Researcher: How does a small protein hold on to a site that mixes the backbone polar groups of a strand with greasy and charged side chains? The target is an ImmA/IrrE family metallo-endopeptidase, and the binder is a 67-residue minibinder.

Target: MNDVIETIIELYDKNRVNILYANCLSSDVPDIADIATRQVVINSNSKYKSQLPFRMAHELMHIVYSDSSSHRMVAYHNYDVRNPEEKTANSEAVKLLVNIYNENYEEINWINVMTVFGIPAFLESEVQEAVVNVVK

Starting binder: MEFKLRLTFPKDTDILTMLREVLKAVKRLAEENGDDTSNNTFDLDFTSEEDPDYIIIEIYLKRRRKR

Predicted starting complex, target first:
């Protein structure tokens, strides 16, 4: 029996991405993906604690879908949909989480997917679409 | 595995710039010690102190475990 976080950590391992849980940052510092070193910093003091599975998936997707020429650190506060990089990370994180849900549960319900992984409400349409596409 | 580092930055250095240097240092230290850090989870803690011209960060990195 895997919990949700352990499953996501396994995907970090498959993608050779380190996780650093930062215990010393103020609550307003965002989670960070450093593409150059393939490391993710998760702010343990984040006020969005219930979104942890989504936050981890989102940061991983920044690294997995990064431009190969990138040597930058990604840190965005608000999941701005006008930012193409954020849009890609959001969409790929949703697809990833829907696939995890589909592989581990007998029935798939987009509301439960959002609740289990702490997916932000503004991604509701993306989740609904991804659920339809997995056909289970 | 535990690491202790001390980094000094100009006073106006923002937190993200400092974190990038921390992340570079983490990778470099792991490589120098012959460890493969690509499959690791760490706890990252630091304390900071300031003087008129600098921010000094002492960094403590502790591996949770490989999974």
């Amino acid at each position: 029996m895997n919990d949700v976080i352990e499953t996501i950590i396994e995907l970090y391992d498959k993608n050779r991405v380190n996780i650093l849980y930062a215990n010393c940052l103020s609550s307003d510092v965002p989670d960070i993906a450093d593409i150059a070193t393939r490391q993710v910093v998760i702010n343990s003091n984040s006020k969005y604690k219930s979104q942890l599975p989504f936050r981890m998936a989102h940061e991983l997707m920044h690294i997995v879908y990064s431009d190969s020429s990138s040597h930058r650190m990604v840190a965005y506060h608000n999941y701005d949909v006008r930012n193409p990089e954020e849009k890609t990370a959001n969409s790929e994180a949703v697809k990833l989480l829907v696939n995890i849900y589909n592989e581990n549960y007998e029935e798939i319900n987009w509301i439960n997917v959002m609740t289990v992984f702490g997916i932000p409400a503004f991604l509701e349409s993306e989740v609904q679409e991804a659920v339809v596409n997995v056909v289970k | 595995m535990e690491f202790k580092l001390r980094l000094t930055f100009p006073k106006d250095t923002d937190i993200l710039t400092m974190l990038r240097e921390v992340l570079k240092a983490v990778k470099r230290l792991a490589e120098e010690n012959g460890d493969d850090t690509s499959n690791n989870t760490f706890d990252l803690d630091f304390t900071s102190e300031e003087d008129p011209d600098y921010i000094i960060i002492e960094i403590y990195l502790k591996r949770r475990r490989k999974r």

Modeller: Every structure and binding outcome here is computed, not measured. The binder's second strand pairs with the target's strand around I19 and Y21, while its first helix lies against target L25, D34, Q39 and V41. Each design is compared with the running best, initially this starting binder.

Researcher: What does N40L/R64W do to the binder?

Modeller: It is predicted to impair binding. Binder N40 hydrogen-bonds to target N18 and I19, whereas L40 only grazes the target here. In the binder's tail, R64 rests on target Y21, but W64 finds no lasting partner.

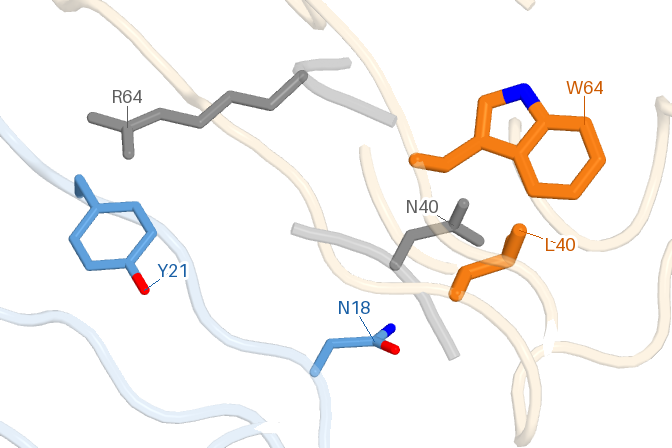
N40L/R64W near target N18 and Y21, with old side chains gray, new ones orange and target residues blue. Throughout, dashed lines are the polar contacts of just the one model drawn; some don't hold up in repeat predictions, and the text doesn't count them.

Researcher: And N40H/T41I, on the binder's strand?

Modeller: Predicted binding is essentially unchanged, so the starting binder stays. H40 keeps the backbone bond to target I19, and I41 reaches target I9 as well as I19 and Y21. The binder helix loses contact with target L25 and I32, perhaps offsetting that gain.

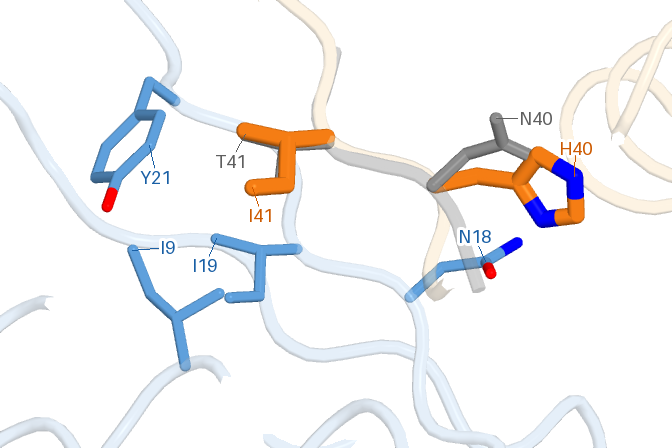
N40H/T41I with target I9, N18, I19 and Y21.

Researcher: What about D43H/F46I, further along?

Modeller: The pair is computed to be unfavorable. Binder D43 gives up its hydrogen bond to target N23, and the histidine leans on Y21 instead. Binder F46 spans target C24 and L25, while the smaller isoleucine reaches only C24.

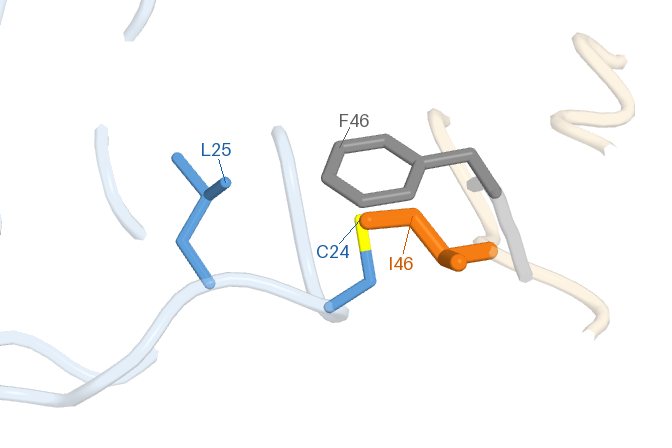
F46I beside target C24 and L25.

Researcher: How does L23N/D43T fare?

Modeller: It is predicted to destabilize the complex severely, and no reliable pose emerges. Binder L23 normally nestles among target L20, D34, Q39 and V41. Burying a polar amide there is plausibly costly, though D43 is replaced too.

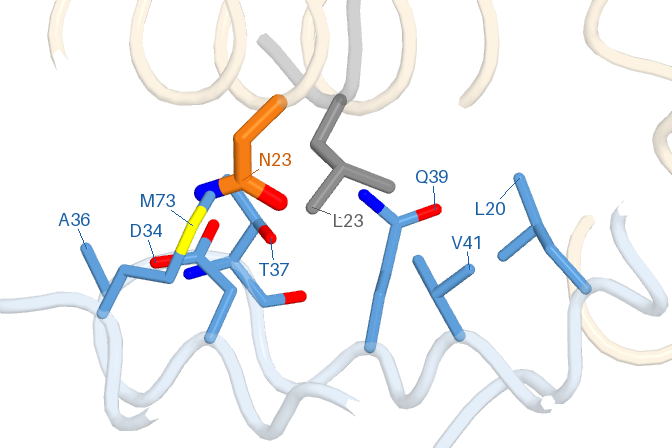
L23N laid onto the earlier pose, among target L20, D34, Q39 and V41.

Researcher: And two aromatics in the helix, L19Y/L23F?

Modeller: They are predicted to impair binding. Y19 adds target I32 to its L25 contact, and F23 gains target I32 and M73 but leaves L20. Binder I15 and L16 lose contacts, suggesting that the rings disturb how the helix sits.

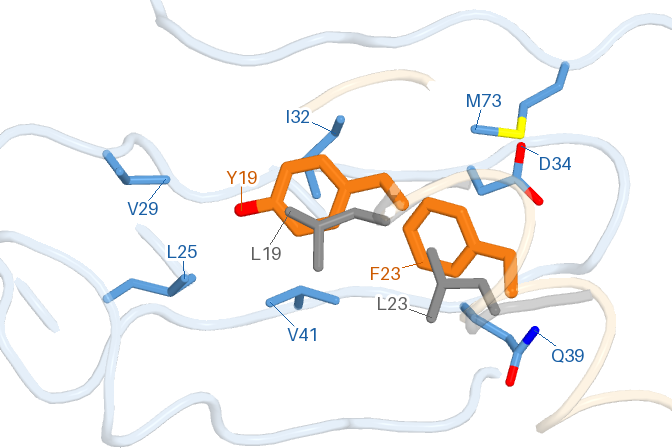
L19Y/L23F with target L25, I32, D34, Q39, V41 and M73.

Researcher: What happens with S38Y/F42L?

Modeller: The computed effect is about neutral, and neither is kept. Y38 touches target R16 without serine's hydrogen bond. L42 still meets target L20 and bonds to the Y21 backbone, though not to I19. The ring at binder position 42 appears dispensable.

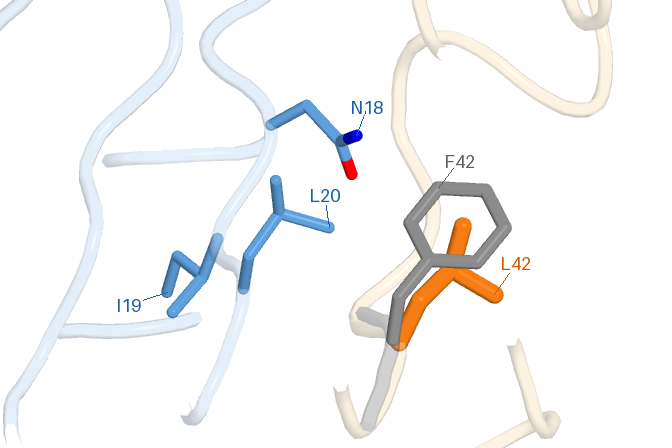
F42L beside target N18, I19 and L20.

Researcher: What about N40L/R64I?

Modeller: This is predicted to improve binding and becomes the running best. L40 keeps the hydrogen bonds to target N18 and I19, which need only its backbone, and adds packing against N18. I64 takes over arginine's contact with target Y21. Since N40L/R64W differs only at position 64, compact isoleucine seems to suit that spot better than tryptophan.

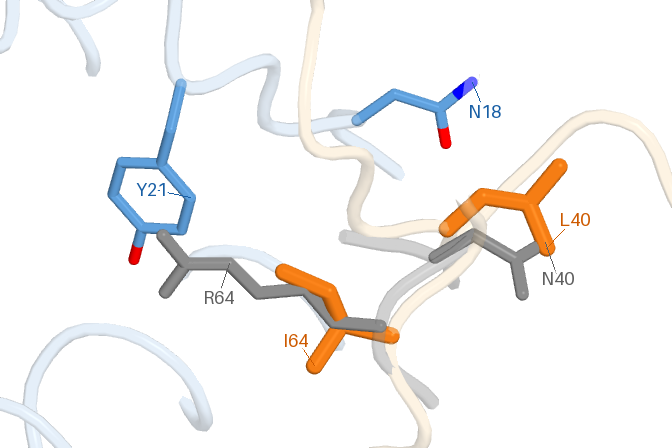
N40L/R64I near target N18 and Y21.

Researcher: On that background, T41I/F42G?

Modeller: The pair is predicted to stabilize the complex, and both mutations carry forward. Binder T41 touches only target Y21 in this background, while I41 covers the hydrophobic patch of I9, I19 and Y21. G42 gives up packing on target L20 but keeps the backbone bonds to I19 and Y21. Binder N39 also gains contacts with target D13, R16 and V17. Neither mutation can be credited alone.

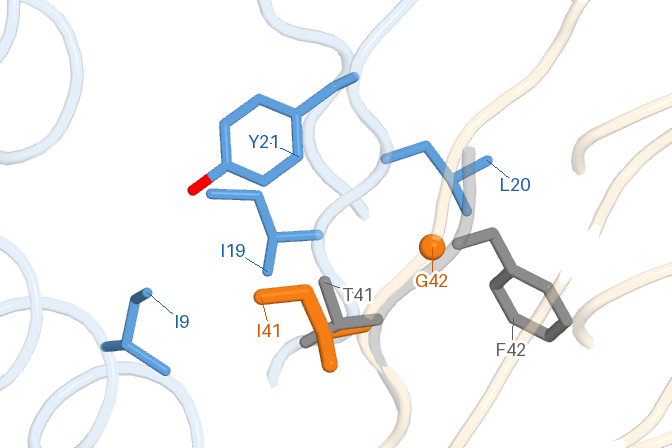
T41I/F42G with target I9, I19, L20 and Y21.

Researcher: How about R20H/I41L?

Modeller: It is computed to be strongly unfavorable, and the pose shifts. H20 touches target M73 just as arginine does, but L41 loses target I9 and Y21 and merely brushes I19. Isoleucine's branch near the backbone may fit this patch better.

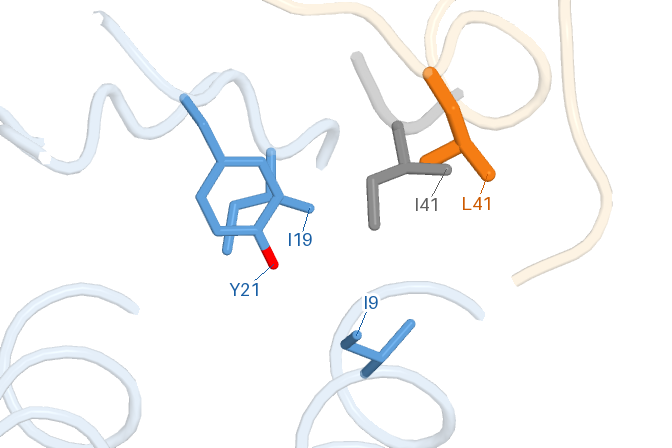
I41L facing target I9, I19 and Y21.

Researcher: And L23P/K66L?

Modeller: That is predicted to impair binding sharply. P23 retains target D34 and Q39 but loses V41, and proline probably strains the binder helix. L66 picks up target E10, while binder N39 loses D13 and R16.

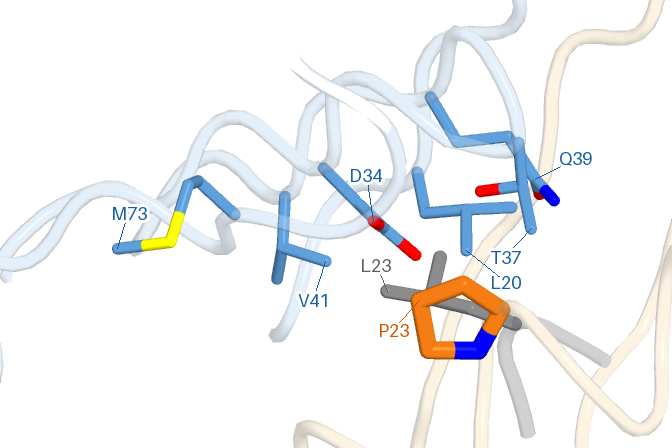
L23P among target L20, D34, T37, Q39 and V41.

Researcher: What does I41M/R67K give?

Modeller: It is predicted to destabilize the complex. M41 reaches the same target residues as isoleucine, and K67 loses only a faint touch on target E10, so the direct contacts explain little. Binder K27 and N39 do lose hydrogen bonds, and methionine's flexibility may carry a cost.

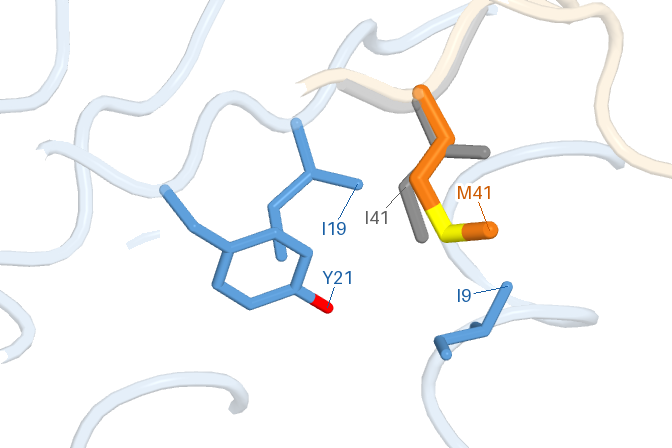
I41M against target I9, I19 and Y21.

Researcher: What of L44P/D45Y?

Modeller: This design is computed to be highly unfavorable, with a shifted pose. Binder L44 pairs with the backbone of target Y21 and N23, but proline, lacking an amide hydrogen, keeps only Y21. Y45 trades aspartate's hydrogen bond to target N23 for packing on Y21.

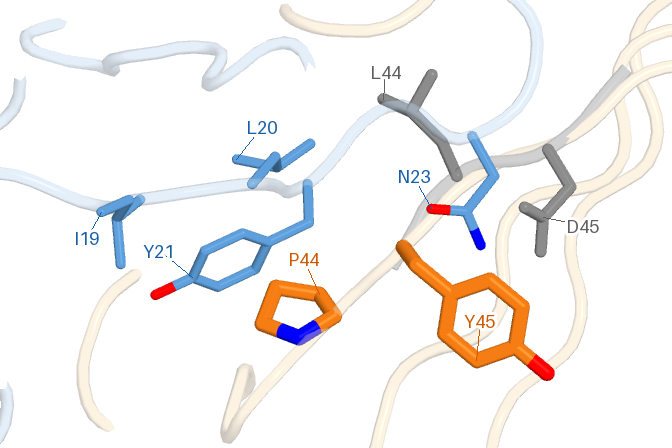
L44P/D45Y near target I19, L20, Y21 and N23, with the old binder laid onto the new pose.

Researcher: And G42V/D43F?

Modeller: It is predicted to destabilize the complex greatly, and the binder moves. V42 touches target L20 but loses the backbone bonds to I19 and Y21, while F43 cannot hydrogen-bond to target N23 as aspartate does. Phenylalanine and leucine are tolerated at 42 earlier, so size alone is an unlikely cause.

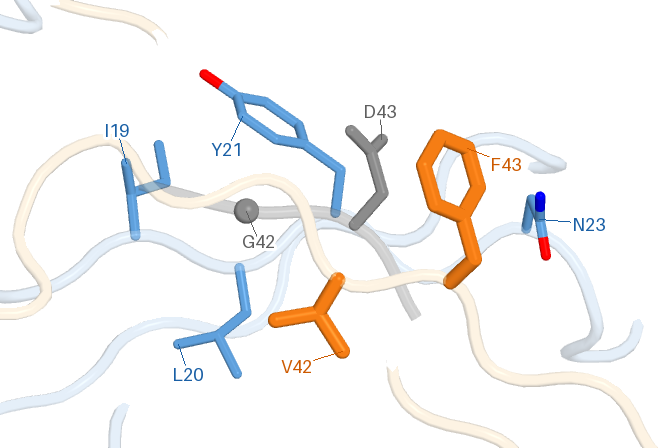
G42V/D43F along target I19, L20, Y21 and N23.

Researcher: How does S38Y/F46M compare?

Modeller: It is predicted to impair binding. Binder S38 only skims target D13, and Y38 makes no stable contact. M46 touches target C24 as phenylalanine does, so the contacts leave this result unexplained.

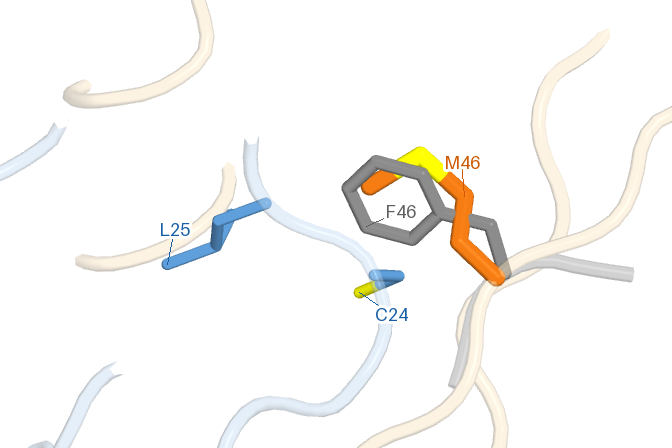
F46M beside target C24 and L25.

Researcher: What about V26A/N39Q?

Modeller: The combination is computed to be very unfavorable. Binder N39 fits against target D13, R16 and V17, whereas the longer glutamine relocates to I9, Y12 and D13, and binder I64 loses its contacts with I9 and D13. Position 26 touches the target only lightly with either residue.

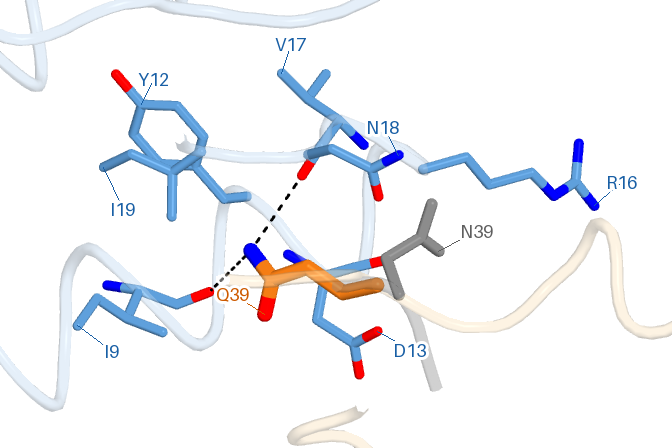
N39Q with target I9, Y12, D13, R16 and V17.

Researcher: And D14S/A30K?

Modeller: This is predicted to improve binding and becomes the running best. Binder position 14 has no persistent target contact before or after, and K30, like alanine, just grazes target N18. Binder V26 gains target L20, but the contacts offer no clear cause. The more positive charge might suit this acidic target.

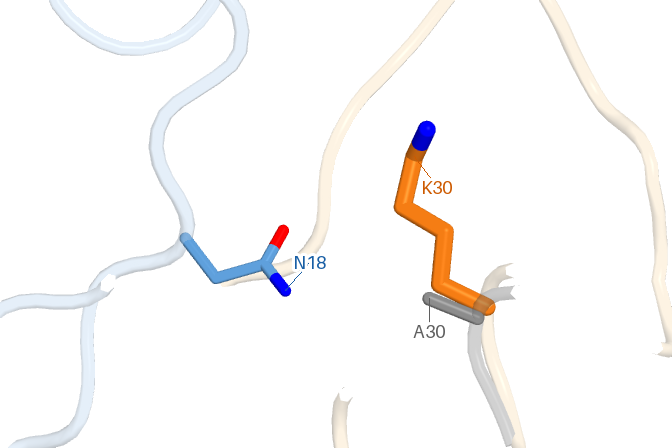
A30K near target N18.

Researcher: What does L40Q/F46Y do?

Modeller: It is predicted to impair binding substantially. Q40 keeps the hydrogen bond to target N18 but loses the packing there and the backbone pairing with I19. Y46 holds target C24 but not L25, whose greasy side chain may be a poor neighbor for a hydroxyl.

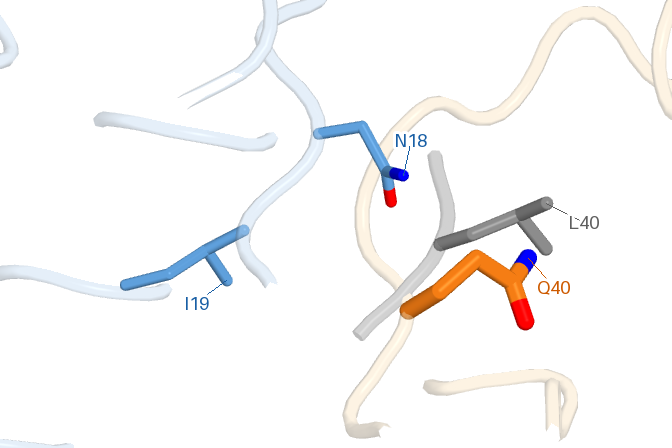
L40Q beside target N18 and I19.

Researcher: Which design is best overall?

Modeller: The one carrying D14S/A30K/N40L/T41I/F42G/R64I. It is predicted to bind far better than the start, with a confidently modelled interface.

Final binder: MEFKLRLTFPKDTSILTMLREVLKAVKRLKEENGDDTSNLIGDLDFTSEEDPDYIIIEIYLKRIRKR

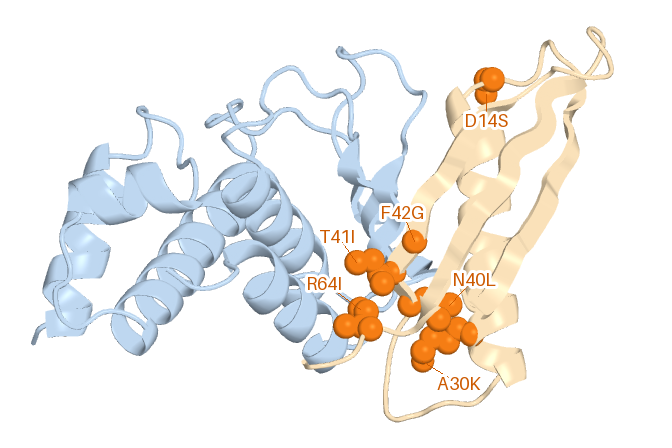
The final complex, with the target pale blue, the binder pale orange and side chains that differ from the start as orange spheres.

Researcher: So what does this target want from a binder?

Modeller: The predictions favor continuous backbone pairing, from binder positions 40, 42 and 44 to target I19, Y21 and N23. Along that strand they favor leucine at 40 and 44, isoleucine at 41 over the I9, I19 and Y21 patch, aspartates at 43 and 45 for target N23, and phenylalanine at 46 for target C24 and L25. Glycine suffices at 42. Beyond the strand, they favor binder L23 against target D34, Q39 and V41, the short amide of binder N39 beside target D13 and R16, and a compact hydrophobic residue at 64.

They disfavor designs with proline in the contacting helix or strand, polar or aromatic replacements at 23, valine at 42, glutamine at 39 or 40, or tryptophan at 64. Because the mutations come in pairs, most of these single-position preferences remain inferences.